# Side-chain changes in a minibinder against a *Nonomuraea* secreted protein

A surface made largely of strands and loops poses a mixed chemical problem for a helical binder. Nonpolar side chains must be covered without crowding, while charged groups and exposed backbone need partners to replace the water they lose. The target here was a secreted protein from *Nonomuraea*, possibly a single domain of it, and the binder was a 77-residue miniprotein.

Target sequence: MKASRTITIAVATGALLAATAAGTATAASAATVLTAPTTTPTMTEQSAPTPWGPRYAPGKRAVAKGTLTSSQLNKQTIPNISTVKVKGKVTDLTRGGGCGWAVFRVTYLKSDGSVPFKHRSYLDCSYGTPKPFSFTDRNVALVELKVCNERRAGKPSDICLYAGTWKTLHSNL

Starting binder sequence: MDESSDEDEEIEFAIAEKILKSYRKTKGGNAKKMLKKYQEKGASLNTFLVAVVKAKKSGNTEAYSEFKELYKLYLEL

The two are predicted to dock like this:
């Protein structure tokens, strides 16, 4: 279980000195022990942005890089799930008619327990000029990336969508 | 929309079961070399994720543990 690391002990520190004061004055603590711990940790946890890439298409014909932030980890499910925010850019590195694709395969947990995936795809057809993108998805178990360079189209080819090796950007299992 | 379907999950699970059979033959040795061969054939982390979920749902504790181990090894490729 790789994503379920974090032991949240935000209560552990100096706030507990107030708890000891409450302990000594069981009678008095009726008045003060009920002070909320000074830092009740938020139940929402968000990672610092994690860089990913650069990741290249075959022949270095395109490149993508960016960051990923994970938040709201739910450890009560199998797999664990979180909200992920992906930001980045894709750049076509060919002078001809090729276009760069950044393709994300995002796997979700649905209420029926199935784990389907969807693609999110971003296209740049300008040589050397990065195309920015971002997305946010909920109930995410896994995020994978592939970068391709192909002739301009409304969506990536089946080769880009399904063949080859994917780079894991985030895993909650 | 290119969302995967229930039929896709059945295909992934069948692939995962084939990989598990191969994994059991290695008795834990050289599993990464075996996994790289399946990676070239199109297996992914999603393959093992589907398998983990299905093994858990069916109560197959041994397969559940083995699929989680395979997922970990695959992630390390």
């Amino acid at each position: 279980m790789k994503a379920s690391r974090t032991i949240t002990i935000a209560v552990a520190t100096g706030a507990l000195l107030a708890a000891t004061a409450a302990g000594t004055a069981t009678a008095a603590s009726a008045a003060t022990v009920l002070t909320a711990p000074t830092t009740t940790p938020t139940m929402t946890e968000q990672s610092a942005p994690t860089p990913w890439g650069p990741r290249y298409a075959p022949g270095k014909r395109a490149v993508a890089k960016g960051t990923l932030t994970s938040s709201q980890l739910n450890k009560q499910t199998i797999p664990n799930i979180s909200t992920v925010k992906v930001k980045g850019k894709v750049t076509d590195l060919t002078r001809g008619g090729g276009c760069g694709w950044a393709v994300f395969r995002v796997t979700y947990l649905k209420s029926d327990g199935s784990v389907p995936f969807k693609h999110r795809s971003y296209l740049d057809c300008s040589y050397g000029t990065p195309k920015p993108f971002s997305f946010t998805d909920r109930n995410v178990a896994l995020v994978e990336l592939k970068v391709c360079n192909e002739r301009r189209a409304g969506k990536p080819s089946d080769i880009c969508l399904y063949a080859g090796t994917w780079k894991t950007l985030h895993s909650n299992l | 929309m290119d969302e995967s379907s229930d039929e896709d999950e059945e295909i992934e699970f069948a692939i995962a079961e084939k990989i598990l059979k191969s994994y059991r033959k290695t008795k834990g040795g050289n599993a990464k070399k075996m996994l790289k061969k399946y990676q070239e054939k199109g297996a992914s982390l999603n393959t093992f994720l589907v398998a983990v979920v299905k093994a858990k749902k069916s109560g197959n504790t041994e397969a559940y543990s083995e699929f989680k181990e395979l997922y970990k090894l695959y992630l390390e490729l």

All structures and binding effects below were computed, and would need confirmation by experiment. Each candidate was built from, and compared with, the best design so far.

In the starting model, the binder's N-terminal loop and helix 1 lay along target residues Ser114 to Lys118. Helix 3 covered a largely nonpolar patch including target Pro79, Val115, Leu142 and Leu173, and helix 4 reached target Thr168 and Ser171.

## D2T/Y71I

The predicted binding call for D2T/Y71I was no appreciable change. In the binder's N-terminal loop, Asp2 had only grazed the target, whereas Thr2 formed a backbone-to-backbone hydrogen bond with target His119. In helix 4, Ile71 gave up the tyrosine's hydrogen bond to target Ser171 and most of its contact with Leu173. The pose shifted, and gains may have offset losses. The starting design was retained.

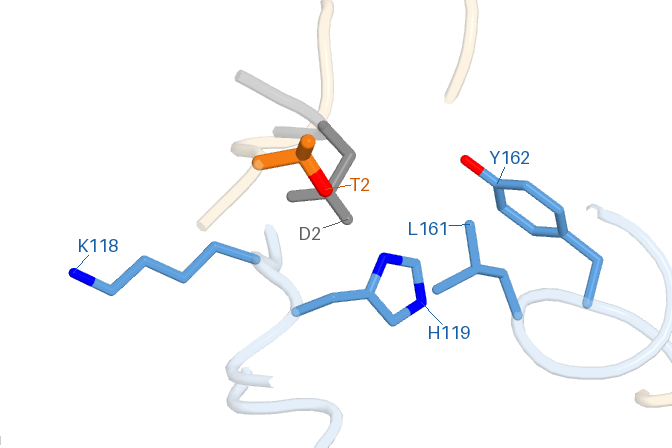
D2T near target Lys118 and His119, with the old side chain in gray, the new one in orange and target residues in blue. These views use one predicted model apiece and draw its polar contacts as dashes; the text goes by what most predictions agree on, which may be fewer bonds.

## D2T/L45F/K57L

For D2T/L45F/K57L, predicted affinity fell sharply, and no reliable pose emerged. In binder helix 3, Leu45 had rested against target Leu142 and Thr168, and Lys57 had hydrogen-bonded to the backbone of target Asp112. Phenylalanine may have been too bulky, and a leucine side chain cannot donate that bond, but neither change was tested alone.

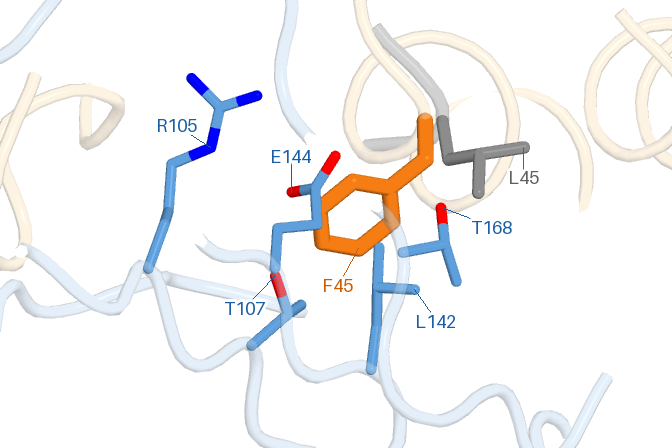
L45F laid onto the earlier design's pose, near target Thr107, Leu142 and Thr168.

## V50A/Y64W/K72H

V50A/Y64W/K72H was predicted to be strongly affinity-lowering, and its placement was also uncertain. Binder Val50, in helix 3, had packed against target Val115. In helix 4, Tyr64 had brushed target Ile78, and Lys72 had lacked a stable partner. Reduced nonpolar cover at position 50 or added bulk at 64 could have contributed.

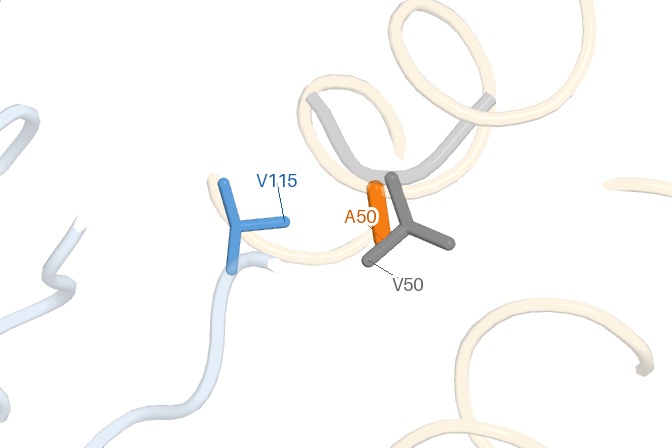
V50A beside target Val115.

## E9Y

The computed call for E9Y was a loss. Glu9, in binder helix 1, had contacted target Ser114 and Val115 and hydrogen-bonded to the Val115 backbone. Tyrosine kept only the packing on Val115. A carboxylate readily accepts a bond from an exposed backbone amide, and the rigid ring apparently offered no adequate substitute.

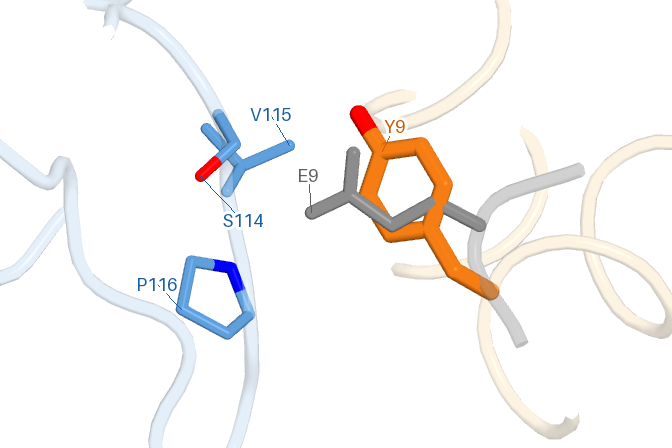
E9Y beside target Ser114, Val115 and Pro116.

## L49F

With L49F, modelled affinity dropped steeply. Leu49, in the middle of binder helix 3, had sat against target Pro79, Thr107 and Leu173. Phenylalanine exchanged Thr107 for Ala141 and Leu142, so contact remained extensive. The contacts alone did not explain the drop, although a flat, larger ring may have fitted the patch less well than branched leucine.

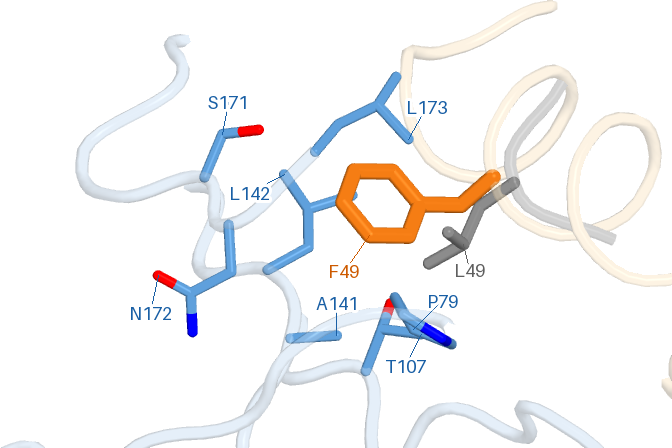
L49F among target Pro79, Thr107, Ala141, Leu142 and Leu173.

## K56I/Y71V/L75D

K56I/Y71V/L75D was classed as affinity-lowering in the prediction. Binder Ile56, in helix 3, preserved the lysine's packing on target Ile78. In helix 4, however, Val71 lost the bond to target Ser171 and scarcely reached Leu173, while Asp75 abandoned the leucine's contact with Thr168. The pose shifted, and binder Val50 and Val53 left target Val115. Shortening both helix 4 side chains plausibly removed support for helix 3.

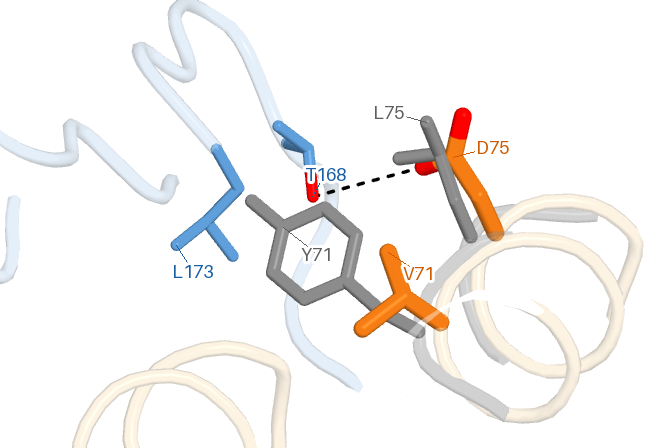
Y71V and L75D near target Thr168 and Leu173, with the old binder laid onto the new pose.

## K36R

The call for K36R was essentially no change in predicted binding. Neither lysine nor arginine at this helix 2 position engaged the target consistently, and the charge was conserved. Binder Lys57 lost its bond to target Asp112, suggesting that this bond mattered little. The change was not kept.

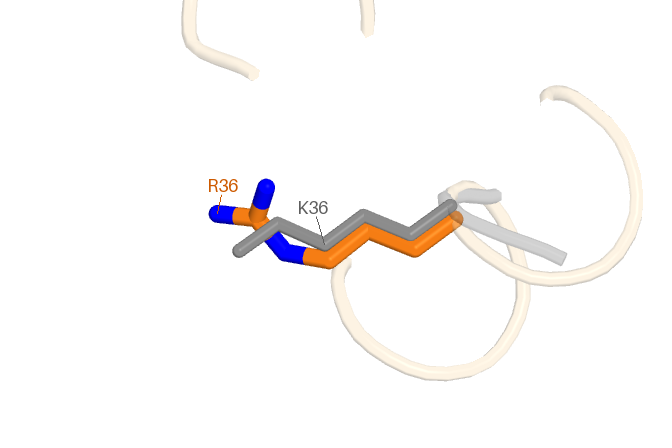
K36R, with no target residue close enough to be drawn.

## D2E/S58A

For D2E/S58A, expected affinity stayed about level. Binder Glu2, like the aspartate, only skimmed target Phe117, Lys118 and His119, and position 58 in helix 3 had no lasting contact in either form. The bond from binder Lys57 again disappeared at little apparent cost. The starting design remained the reference.

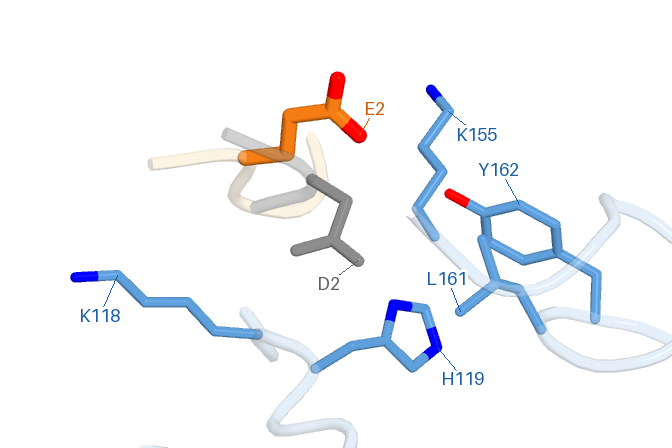
D2E near target Lys118 and His119.

## L45N/K57R

L45N/K57R was modelled as strongly affinity-lowering. Binder Arg57 traded the lysine's bond to target Asp112 for packing and backbone hydrogen bonds at Ile78 and Gly113. Binder Asn45, however, lost the leucine's hold on target Leu142 and Thr168. The pose shifted, also breaking the salt bridge from binder Glu3 to target Lys110. Losing nonpolar packing at position 45 was a plausible cause, though not an isolated one.

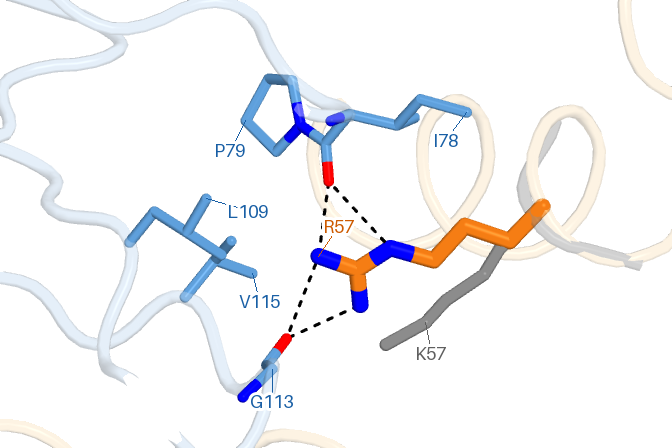
K57R near target Ile78 and Gly113, with the old binder laid onto the new pose.

## K72H

The predicted call for K72H alone was a gain. Lys72, in binder helix 4, had made no persistent contact, whereas histidine lightly touched target Leu173. A compact, mostly neutral ring may suit that nonpolar neighbor better than a flexible cation, although so faint a contact was an incomplete explanation. This candidate became the best design so far.

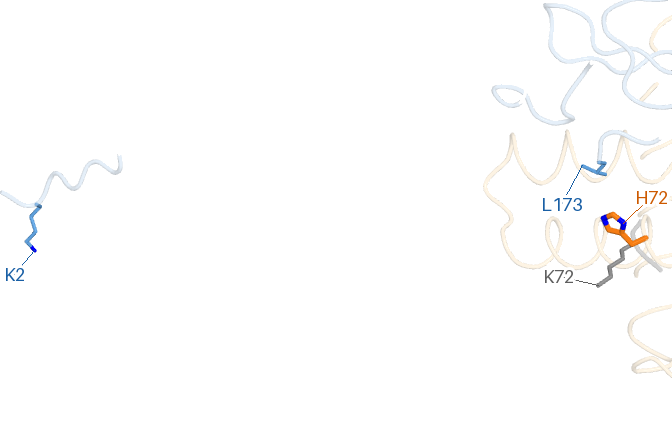
K72H near target Lys2 and Leu173.

## S4N/E9K/L49A

For S4N/E9K/L49A, computed affinity fell heavily, leaving no dependable pose. Binder Ser4 had packed against target Phe117 and hydrogen-bonded to its backbone, Glu9 had bonded to the Val115 backbone, and Leu49 had covered target Pro79, Thr107 and Val115. The changes enlarged the first side chain, reversed the charge of the second and truncated the third, so their effects could not be separated.

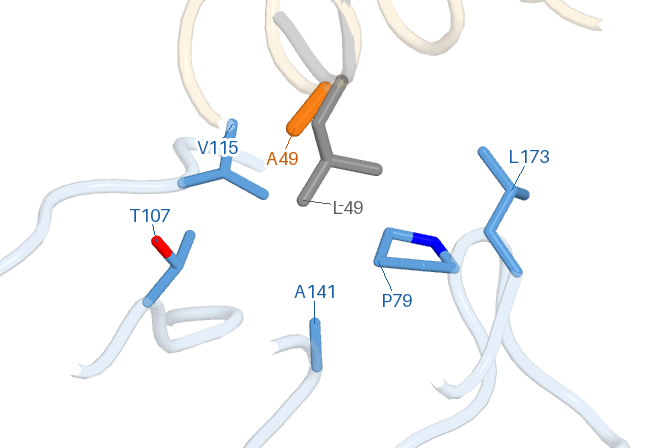
L49A laid onto the earlier design's pose, near target Pro79, Thr107 and Val115.

## M1Q/K54R

M1Q/K54R was predicted to be affinity-enhancing. The binder's terminal Met1 had only brushed target Tyr162, and neither Gln1 nor either residue at position 54 in helix 3 held a steady contact. The contacts therefore left the gain unexplained. Both changes were carried forward alongside K72H.

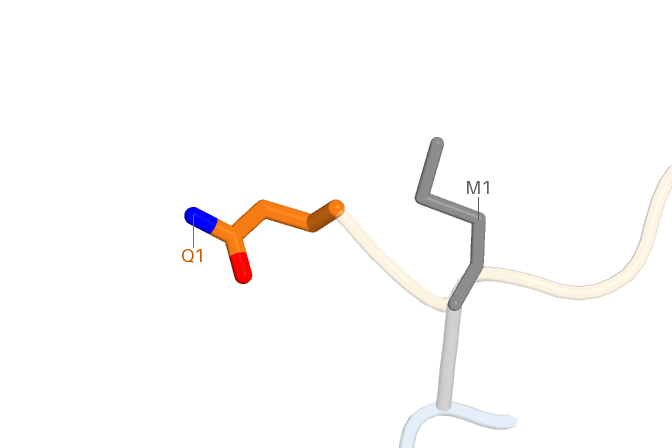
M1Q, with the old binder laid onto the new pose and no target residue close enough to be drawn.

## E9N/N46S

The modelled call for E9N/N46S was a large loss. In the best design so far, binder Glu9 and Asn46, the latter in helix 3, both hydrogen-bonded to the backbone of target Val115, and Asn46 also lay against Phe117. The shorter Asn9 and Ser46 made only glancing contacts. Releasing both bonds together may have left this stretch of backbone poorly satisfied.

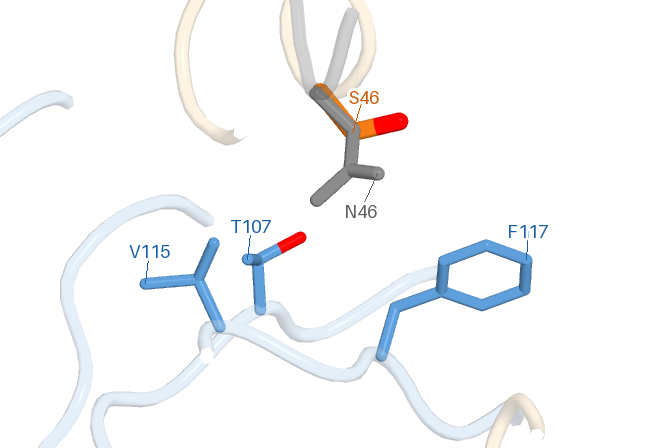
N46S near target Thr107, Val115 and Phe117.

## D2E/E9R

With D2E/E9R, predicted affinity held roughly steady. Binder Glu2 lost the aspartate's newly acquired hydrogen bond to target His119, and Arg9 left target Ser114 and Val115 for Pro116. In the shifted pose, binder Gln39 met target Thr165 and binder Asn46 bonded to target Thr107, perhaps compensating. Glu9 was thus replaceable in some settings, but the pair was not adopted.

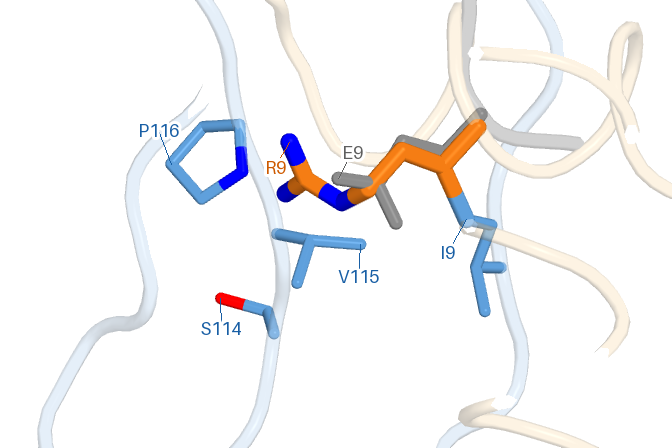
E9R near target Ser114, Val115 and Pro116, with the old binder laid onto the new pose.

## E3D/V50Q/L75R

E3D/V50Q/L75R was rated as approximately affinity-preserving in the model. Shortening binder Glu3 to aspartate broke its salt bridges to target Lys110 and Lys118. Binder Gln50 replaced packing on target Val115 with a bond to its backbone, while Arg75 moved from target Thr168 to a hydrogen bond with Ser171. The pose shifted and binder Glu9 lost its own bond to Val115, a role that Gln50 may have assumed. These changes were not retained.

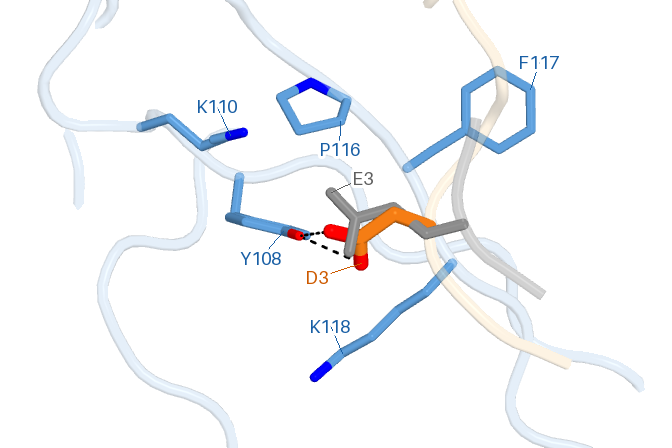
E3D near target Lys110, Pro116 and Lys118.

## V53E

The computed call for V53E was a severe loss. Val53, in binder helix 3, had sat loosely among target Ile78, Pro79, Gly113 and Val115. Glutamate packed on Val115, but the binder adopted a different pose. Placing a carboxylate in such nonpolar surroundings without a countercharge probably made the original arrangement unfavorable.

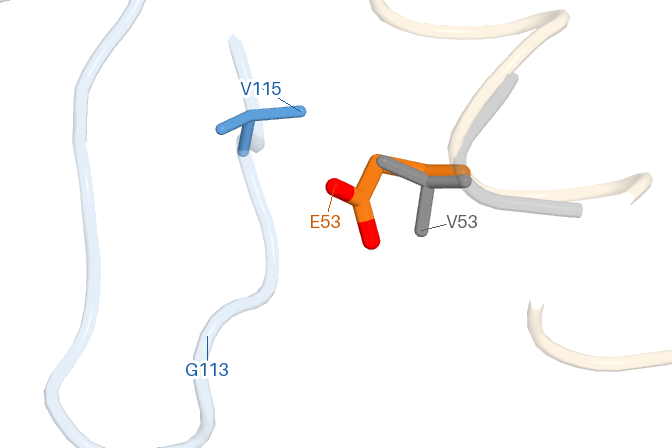
V53E near target Gly113 and Val115, with the old binder laid onto the new pose.

## N46S/F48L/Y74W

For N46S/F48L/Y74W, predicted affinity rose. Binder Ser46 packed on target Thr107, relinquishing the asparagine's contacts with Val115 and Phe117. Position 48 in helix 3 stayed out of contact, and Trp74 in helix 4 just reached target Thr168, which the tyrosine had not. As the pose shifted, binder Glu12 formed a salt bridge with target Arg105 and packed on Phe117.

The smaller serine may have allowed this approach, but N46S had also accompanied a large predicted loss with E9N, so no single change could be credited. All three were carried forward.

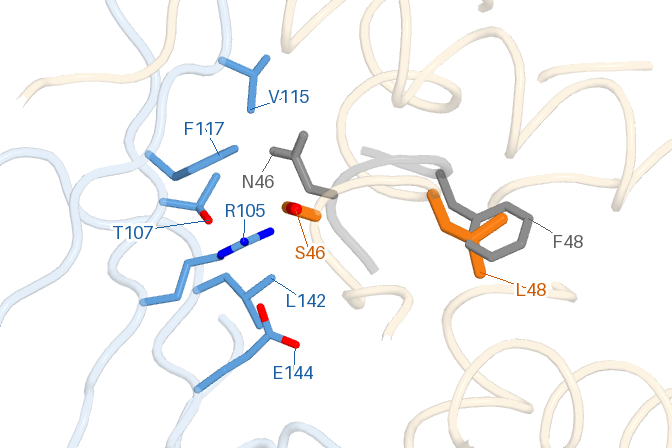
N46S and F48L, with target Arg105, Thr107, Val115, Phe117 and Leu142.

## E9H/Y71E

E9H/Y71E was predicted to be strongly affinity-lowering. Binder His9 lay against target Pro116 instead of bonding to Val115. Binder Glu71 still touched target Leu173 but lost the tyrosine's contacts with Ser171. The pose shifted, and binder Glu12 parted from target Arg105 and Phe117. That loss, or a charge placed beside Leu173, may have contributed. Neither change was kept.

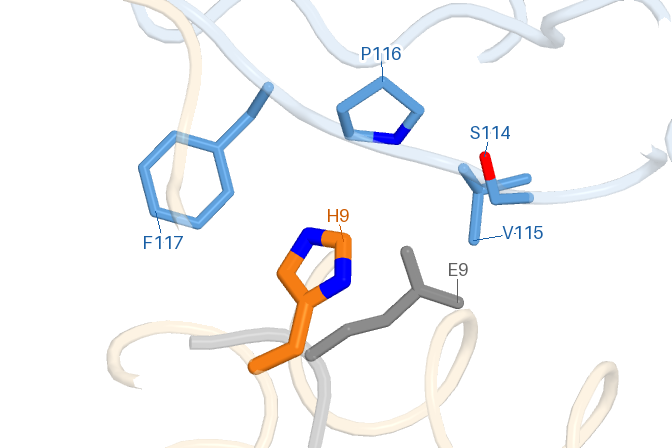
E9H beside target Ser114, Val115, Pro116 and Phe117.

## The resulting design and the preferences of the site

The best design overall carried M1Q/N46S/F48L/K54R/K72H/Y74W. Its interface was modelled with confidence, and its predicted binding was far better than that of the start.

Final binder sequence: QDESSDEDEEIEFAIAEKILKSYRKTKGGNAKKMLKKYQEKGASLSTLLVAVVRAKKSGNTEAYSEFKELYHLWLEL

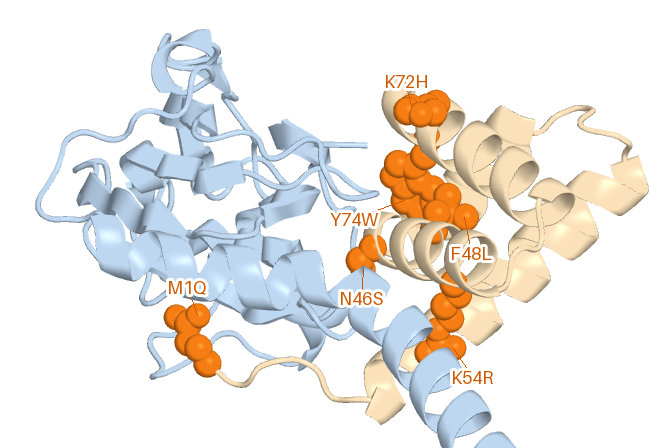
The final complex, with the target in pale blue, the binder in pale orange and side chains that differ from the start as orange spheres.

The predictions favored an aliphatic face on binder helix 3: Leu45 against target Leu142, Leu49 among Pro79, Val115, Leu142 and Leu173, and Val53 against Val115. The clearest things to avoid were phenylalanine at position 49 and glutamate at 53, each heavily penalized alone. Replacements of Leu45 also fared poorly, though only in combinations. Position 50 accepted either valine or, in one combination, a glutamine bonding to the target backbone.

Around this core, the favored design supplied polar partners. Binder Glu3 and Glu12 paired with target Lys110 and Arg105, while binder Ser4 and Glu9 bonded to the target backbone at Phe117 and Val115. Glutamate was preferred to tyrosine at position 9, although both Glu9 and Glu3 could be replaced when other contacts formed. A small Ser46 suited target Thr107 in the company of Glu9, Leu48 and Trp74. On helix 4, the predictions favored Tyr71, His72 and Leu75 covering target Thr168, Ser171 and Leu173, and disfavored the combinations that placed an acid at position 71 or 75.